# Recognizing a helix-and-loop site on a bacterial pyrophosphokinase

The target, 2-amino-4-hydroxy-6-hydroxymethyldihydropteridine pyrophosphokinase, is an enzyme of bacterial folate synthesis. Its site posed a problem of mixed chemistry: a largely nonpolar stretch of helix, bordered by acidic groups and by loops bearing tyrosines. A partner had to cover the nonpolar surface without stranding the polar groups around it.

All structures and outcomes here were predicted computationally, and none was tested by experiment.

Target sequence: MILIGLGANLPSEHGTPAQTLEVAKNHLIENKVQVLASSRTWLSSPVPYSEDQPWYANAVIAVKTDLYPAPLLALLQDIEADFGRVRTVKDAPRILDLDLLAYNDEVMASEYLTLPHPRLHERAFVLKPLMEITQEWVHPYLNKTLMGMIRDLDPKQKTTPLAKGEEYRVAG

Starting minibinder: QSIDELVNELALAMIKYRRDKTEEGEEEVEKKMEKVVEAIAKSGDPEEALKELKKRVPTSPFFKRFIKRLAEMLLKYLQ

Predicted complex (target, then binder):
């Protein structure tokens, strides 16, 4: 199972952060990445908390692709760049974040690519959307179940679904 | 080292160069491209190997330029 995390917390030319995530999925499809399943959009508070930073819109998708892990990561970065063409301020809110979370059972660490994503198991805005896609996922390095990782989450993370019962469908 | 592994290494070098934009990073990308070209050229079917490689990388403008450059380097290598 190849898993991608999506995040946005600023309006874009595509509309709200949630609308930005939907457009990002279409860019993936146009680039040889088939979306097999998508979570709902979830809202999460910034960490550390800041009254001046908006809440994040987050989703997780499962995909099918022939792209190798590093080429896939490079594509995600190309799409991020297209959405936010100039990044001149360190730690500024981004229009779009795309994270490669897992690539099947691959366990790897390099300077620019770590699989599974090193913070995946600590993030409510990843694990809670992921539960909507699969309940049986096991972390290939930690050997922890998805429910086990959710149980271990820091309860200070505030994450809630954006729209009840709404389903994301992509032709595939 | 397989073509698949060399393509992943090339893609990692490209990611590094995109972030750092150093002359050293550009030289590393070129070095990794040369290794991919050599592996394709020494394969039993260089045209088929290049065709398979194209399936494994994105079609974005950045990768299209790399594929074009790689094909040019392969033609020179095979002469």
């Amino acid at each position: 199972m190849i898993l991608i995390g999506l995040g946005a917390n600023l309006p874009s030319e595509h509309g709200t952060p949630a609308q930005t995530l939907e457009v990002a999925k279409n860019h993936l499809i146009e680039n040889k990445v088939q979306v097999l399943a998508s979570s709902r959009t979830w809202l999460s508070s910034p960490v550390p908390y800041s009254e001046d930073q908006p809440w994040y819109a987050n989703a997780v998708i499962a995909v099918k692709t022939d792209l190798y892990p590093a080429p896939l990561l490079a594509l995600l970065q190309d799409i991020e760049a297209d959405f936010g063409r100039v990044r001149t301020v360190k730690d500024a809110p981004r229009i779009l974040d795309l994270d490669l979370l897992a690539y099947n059972d691959e366990v790897m660490a390099s300077e620019y690519l770590t699989l599974p994503h090193p913070r995946l198991h600590e993030r409510a805005f990843v694990l809670k959307p992921l539960m909507e896609i699969t309940q049986e996922w096991v972390h290939p390095y930690l050997n922890k179940t998805l429910m086990g990782m959710i149980r271990d989450l820091d309860p200070k993370q505030k994450t809630t679904p954006l729209a009840k019962g709404e389903e994301y469908r992509v032709a595939g | 080292q397989s073509i698949d592994e060399l393509v992943n290494e090339l893609a990692l070098a490209m990611i590094k160069y995109r972030r750092d934009k150093t002359e050293e990073g550009e030289e590393e990308v070129e070095k990794k491209m040369e290794k991919v070209v050599e592996a394709i050229a020494k394969s039993g079917d260089p045209e088929e190997a290049l065709k398979e490689l194209k399936k494994r990388v994105p079609t974005s403008p950045f990768f299209k330029r790399f594929i074009k450059r790689l094909a040019e380097m392969l033609l020179k290598y095979l002469q």

Each candidate carried mutations in the binder and was compared with the reference, the best design up to that point.

## I15M+K16M+R18N+R56K

In the binder's first helix, Ile15 lay against target Leu73, Ala74, Gln77 and Tyr112, and Lys16 also met Tyr112. Arg18 paired with target Asp78 and hydrogen-bonded to the Ala74 backbone. In the third helix, Arg56 gripped target Asp66 and Tyr68.

Predicted affinity fell sharply, and no reliable binding geometry emerged. Nonpolar and polar contacts were disturbed together, so no single mutation could be blamed.

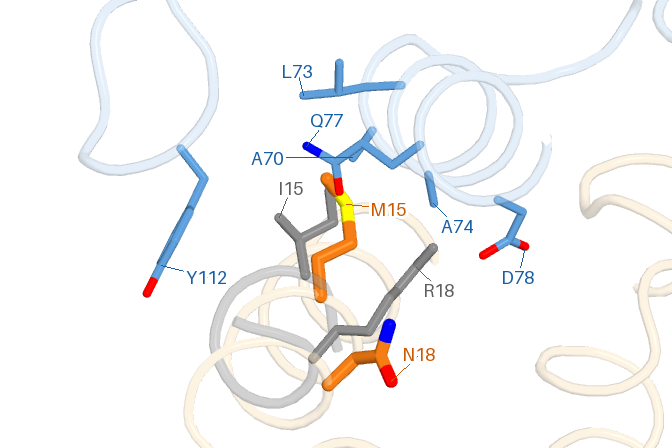
I15M and R18N near target Leu73, Ala74, Asp78 and Tyr112, with old side chains gray, new ones orange and target residues blue. The close-ups each come from a single predicted structure, whose polar contacts are dashed; a bond that most other predictions lack is treated as absent in the text.

## L12I+R18L+P58N+F62L

Binder Leu12, in the first helix, covered target Ala70 and Leu113, while Arg18 held its salt bridge. The loop residue Pro58 nestled against target Leu67, Pro71 and Leu75. Phe62, in the fourth helix, grazed target Asp78.

The predicted loss was large, and the binder's placement became uncertain. Removing a charge partner and putting an amide on a nonpolar patch were both plausible causes.

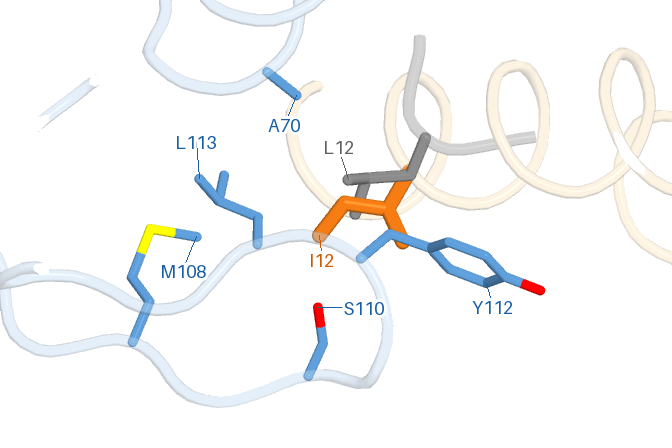
L12I beside target Ala70, Tyr112 and Leu113.

## N8D+G25N+K55R

Binder Asn8, in the first helix, hydrogen-bonded to the backbone of target Ala70. Gly25, in the second, made no lasting contact, and Lys55, in the third, only brushed target Lys32, Asp66 and Leu67.

The predicted effect was positive, and this candidate became the reference. Asp8 kept the backbone bond, and Asn25 stayed off the interface. Arg55 formed a salt bridge with target Asp66, as did binder Lys16 with target Glu111. Better charge pairing may have helped, although the mutations arrived together.

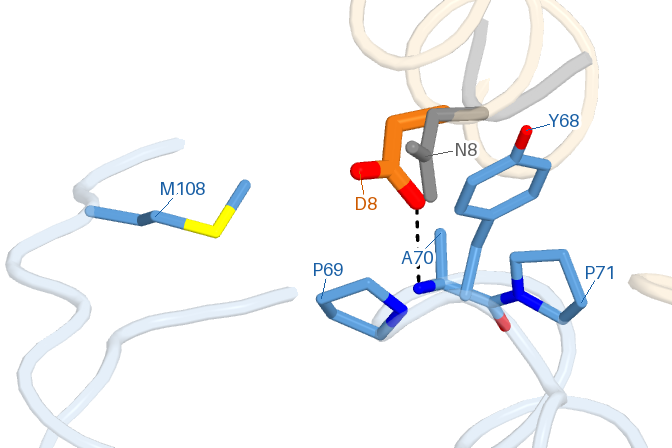
N8D beside target Pro69, Ala70 and Pro71.

## R55M

This mutation removed the charge from binder Arg55, which rested on target Asp66 and paired with it.

Predicted affinity fell, and arginine was retained. Met55 made only glancing contacts, as lysine had, although binder Thr59 settled against target Lys32. The guanidinium group probably engaged the loop in a way that neither alternative could.

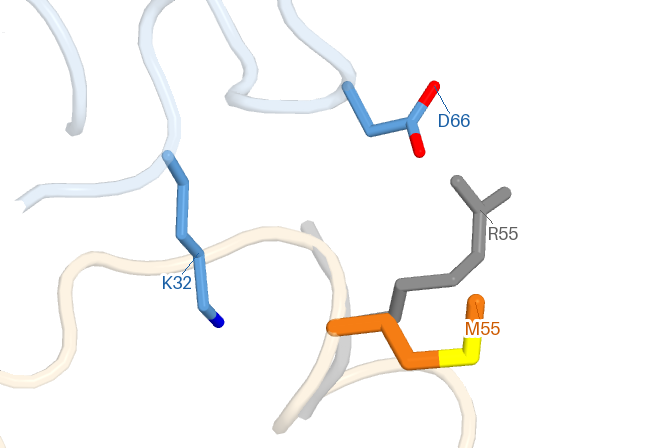
R55M near target Lys32 and Asp66.

## P58Q

Binder Pro58, whose ring sat among target Leu67, Pro71 and Leu75, was changed alone.

A large predicted loss followed, with no dependable docking arrangement. Like the earlier asparagine, glutamine probably suited this nonpolar patch poorly, and it may also have loosened the binder's loop.

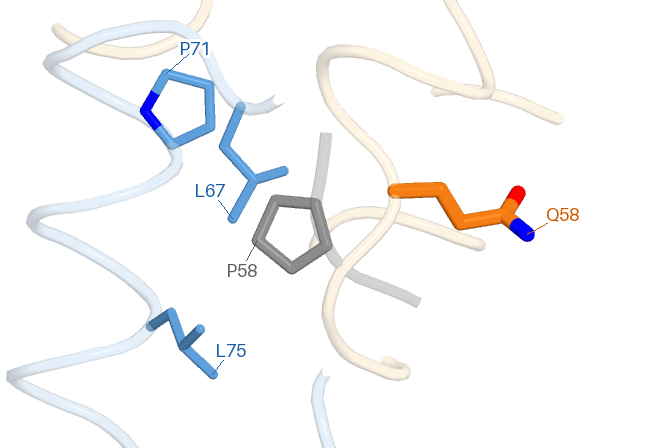
P58Q beside target Leu67, Pro71 and Leu75.

## L12I+K16A+R55K+F63L

Binder Leu12 touched target Ala70 and Leu113, while Lys16 and Arg55 paired with target Glu111 and Asp66, respectively. Phe63, in the fourth helix, covered target Pro71 and Ala74.

The predicted effect was strongly negative, and the complex could not be modelled with confidence. Weakened charge pairing was a possible cause. L12I had now appeared twice in steep predicted losses, but never alone.

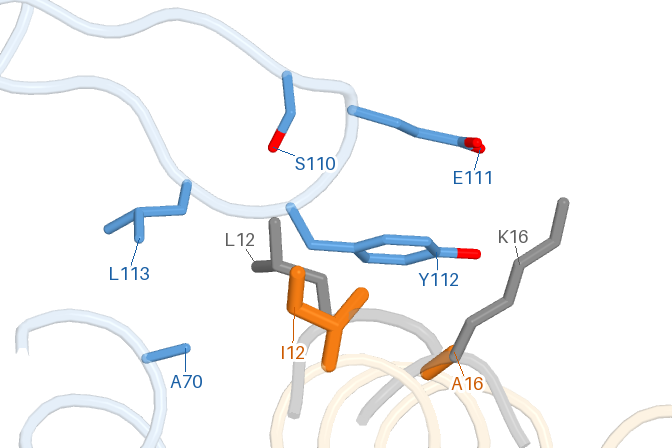
L12I and K16A near target Ala70, Glu111, Tyr112 and Leu113.

## D4Q

Near the start of the binder's first helix, Asp4 lay against target Tyr68 and hydrogen-bonded to it.

Predicted affinity rose, and Gln4 entered the reference. It stayed against the ring but lost the hydrogen bond, so the contacts alone did not explain the gain. Removing a negative charge near target Glu106 may have relieved repulsion.

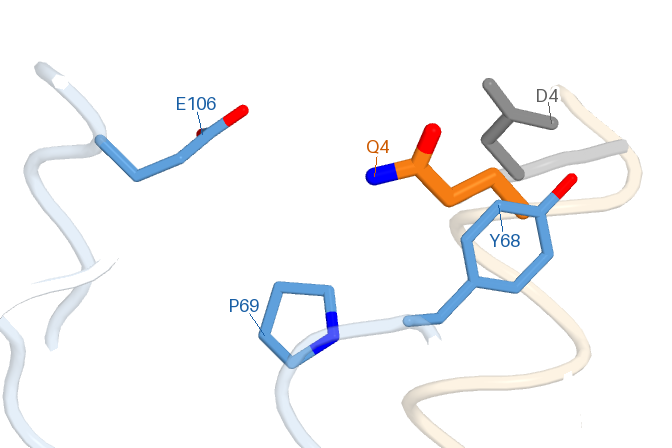
D4Q among target Tyr68, Pro69 and Glu106.

## S60A

Binder Ser60, in the loop before the fourth helix, offered its hydroxyl to target Asp78.

Predicted affinity was essentially unchanged, and the reference stood. Ala60 scarcely reached the carboxylate, suggesting that the hydrogen bond had been worth little, perhaps because water could replace it.

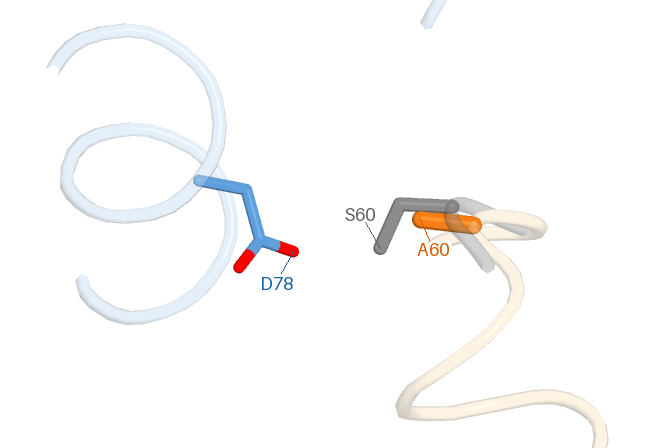
S60A beside target Asp78.

## Q4K+S60T+F62Y

Binder Gln4 rested on target Tyr68. Ser60 hydrogen-bonded to target Asp78, against which Phe62 also lay.

The predicted effect was neutral, so none of these mutations was kept. Lys4 added a salt bridge to target Glu106, Thr60 preserved the hydrogen bond, and Tyr62 drew back. Binder Arg18 lost its hydrogen bonds to target Ala74 and Gln77, so gains and losses may have cancelled.

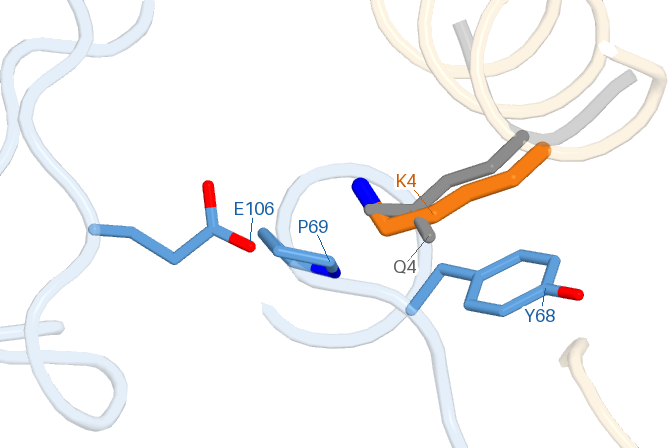
Q4K near target Tyr68 and Glu106.

## R56A+S60T+F62Y+F63L

Binder Arg56 lay across target Asp66 and Tyr68 and hydrogen-bonded to the backbone of each. Ser60 and Phe62 met target Asp78, and Phe63 covered target Pro71 and Ala74.

The outcome was a large predicted loss. Ala56 merely grazed target Pro71, and binder Arg55 lost its salt bridge. Thr60, Tyr62 and Leu63 all contacted target Asp78. Since S60T and F62Y had appeared in a neutral candidate, suspicion fell on R56A, though F63L was not excluded.

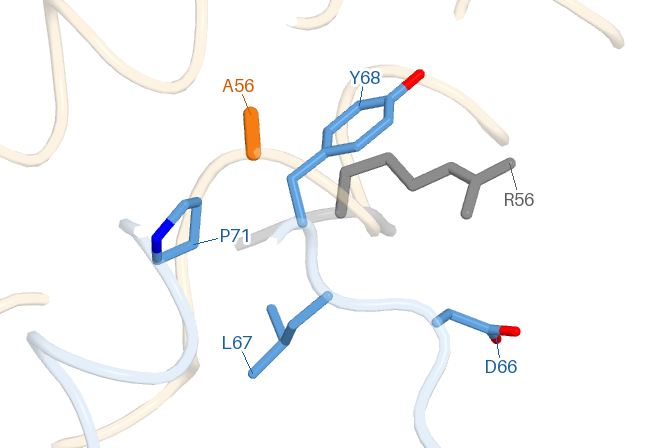
R56A near target Asp66, Tyr68 and Pro71.

## R56M

Here binder Arg56, spanning target Asp66 and Tyr68, was exchanged alone for a long, uncharged side chain.

Predicted affinity dropped steeply. Met56, like alanine, kept only slight contact with target Pro71. The neighboring Arg55 salt bridge disappeared, and binder Val57 and Phe63 left Pro71. Length was apparently insufficient: arginine's polar head probably held this segment against the target's loop.

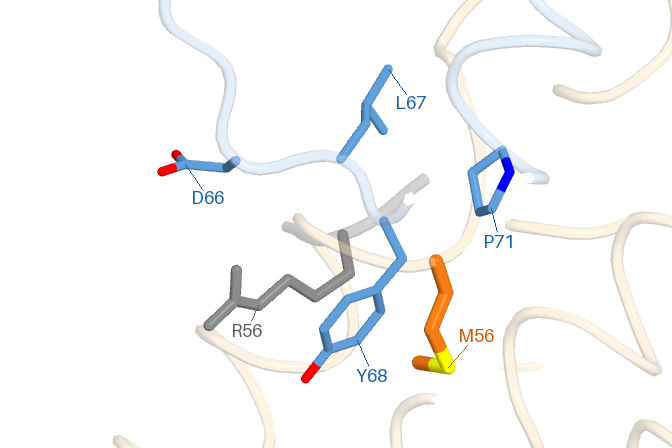
R56M beside target Asp66, Leu67, Tyr68 and Pro71.

## Q4L+R19W+E52R+T59D

In the binder's first helix, Gln4 and Arg19 rested on target Tyr68 and Tyr112, respectively. Glu52, in the third helix, skimmed target Tyr68, and the loop residue Thr59 skimmed target Asn31.

The predicted effect was markedly negative. Leu4 stayed on Tyr68, but Trp19 lay against target Arg87 instead of Tyr112. Arg52 made no lasting contact, and Asp59 hardly reached target Lys32. Binder Arg18 and Arg55 also lost contacts, hinting at a wider shift with no identifiable single cause.

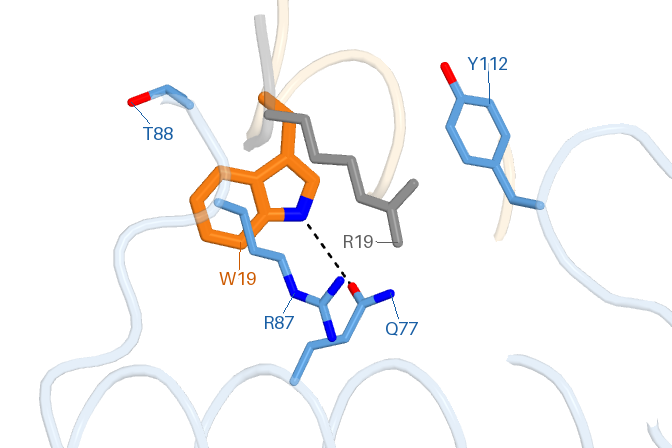
R19W near target Arg87 and Tyr112.

## I3F+R19D+V57M+F63H

Binder Ile3, in the first helix, had no steady partner, while Arg19 leaned on target Tyr112. The loop residue Val57 touched target Pro71, and Phe63 covered Pro71 and Ala74.

A predicted gain made this candidate the reference. Met57 kept the Pro71 contact and hydrogen-bonded through its backbone to target Lys32, whereas Phe3, Asp19 and His63 touched the target only lightly. Binder Gln4 gained a hydrogen bond to target Glu106, and binder Glu52 and Arg56 gained bonds to Tyr68. This network may have outweighed the departure of Pro58 from target Leu67 and Leu75, but no mutation could be credited individually.

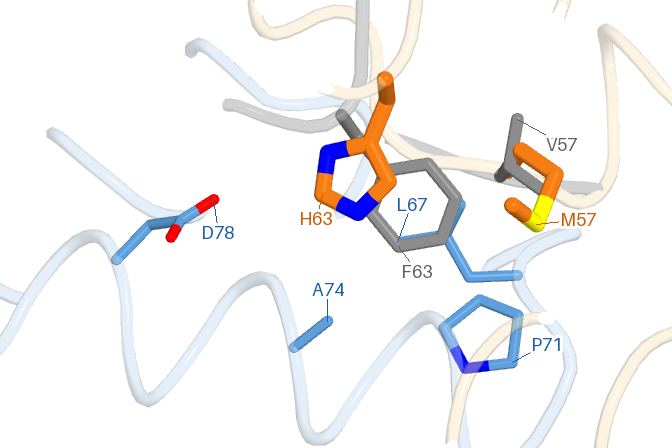
V57M and F63H near target Leu67, Pro71, Ala74 and Asp78.

## S60Y

Binder Ser60, by now only faintly touching target Asp78, was replaced with an aromatic residue.

Predicted affinity fell heavily, and no trustworthy pose was found. Because alanine and threonine had been tolerated, the likely difficulty was the ring's bulk so close to the target's helix.

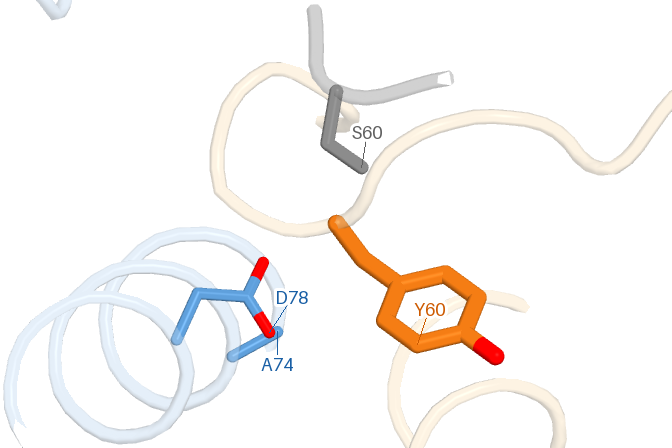
S60Y laid onto the earlier design's pose, beside target Ala74 and Asp78.

## R18S+R55H+R56W+H63N

Binder Arg18 bonded to target Gln77 and Asp78, Arg55 met target Lys32 and Asp66, and Arg56 held Asp66 and Tyr68. His63 brushed target Ala74 and Asp78.

The predicted loss was large. Ser18 and Asn63 lost contact, and Trp56 moved onto target Pro71, which binder Pro58 left. His55 took over the backbone bonds to Asp66 and Tyr68. The loop had apparently slipped along the target, and the Asp78 salt bridge was gone as well.

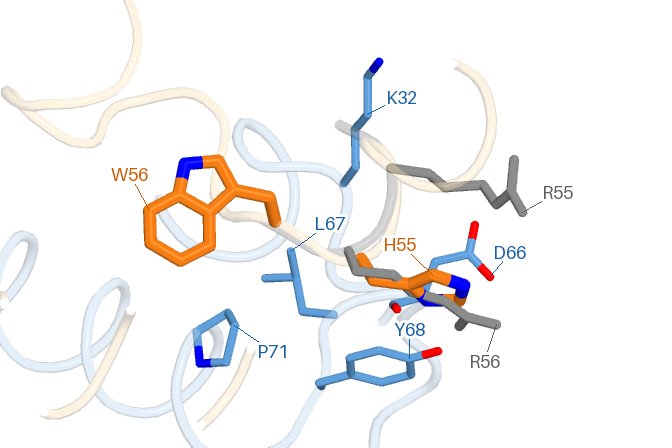
R55H and R56W near target Lys32, Asp66, Tyr68 and Pro71.

## The resulting design

The best design combined N8D+G25N+K55R, D4Q and I3F+R19D+V57M+F63H. Its interface was modelled with confidence, and its predicted affinity was far above that of the start.

Final sequence: QSFQELVDELALAMIKYRDDKTEENEEEVEKKMEKVVEAIAKSGDPEEALKELKRRMPTSPFHKRFIKRLAEMLLKYLQ

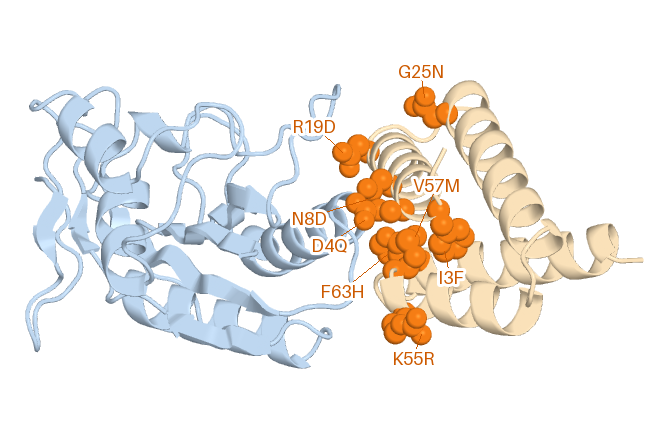
The final complex, with the target pale blue, the binder pale orange and side chains that differ from the start as orange spheres.

## What the predictions favored

The predictions favored a nonpolar center with polar anchors around it. Binder Val7, Ala11, Leu12 and Ile15 covered the target from Tyr68 to Ala74, with Ile15 also reaching Tyr112, while Met57 and Pro58 met target Pro71. At the edges, binder Lys16 and Arg18 paired with target Glu111 and Asp78. None of these first-helix contacts was tested by a single mutation.

Single mutations gave the firmest guidance. They favored arginine at binder positions 55 and 56, against the target's Asp66–Tyr68 loop, along with proline at 58, glutamine over aspartate at 4, and a small residue at 60. The changes to avoid were nonpolar replacements for those arginines, an amide in place of Pro58, and a bulky ring at position 60.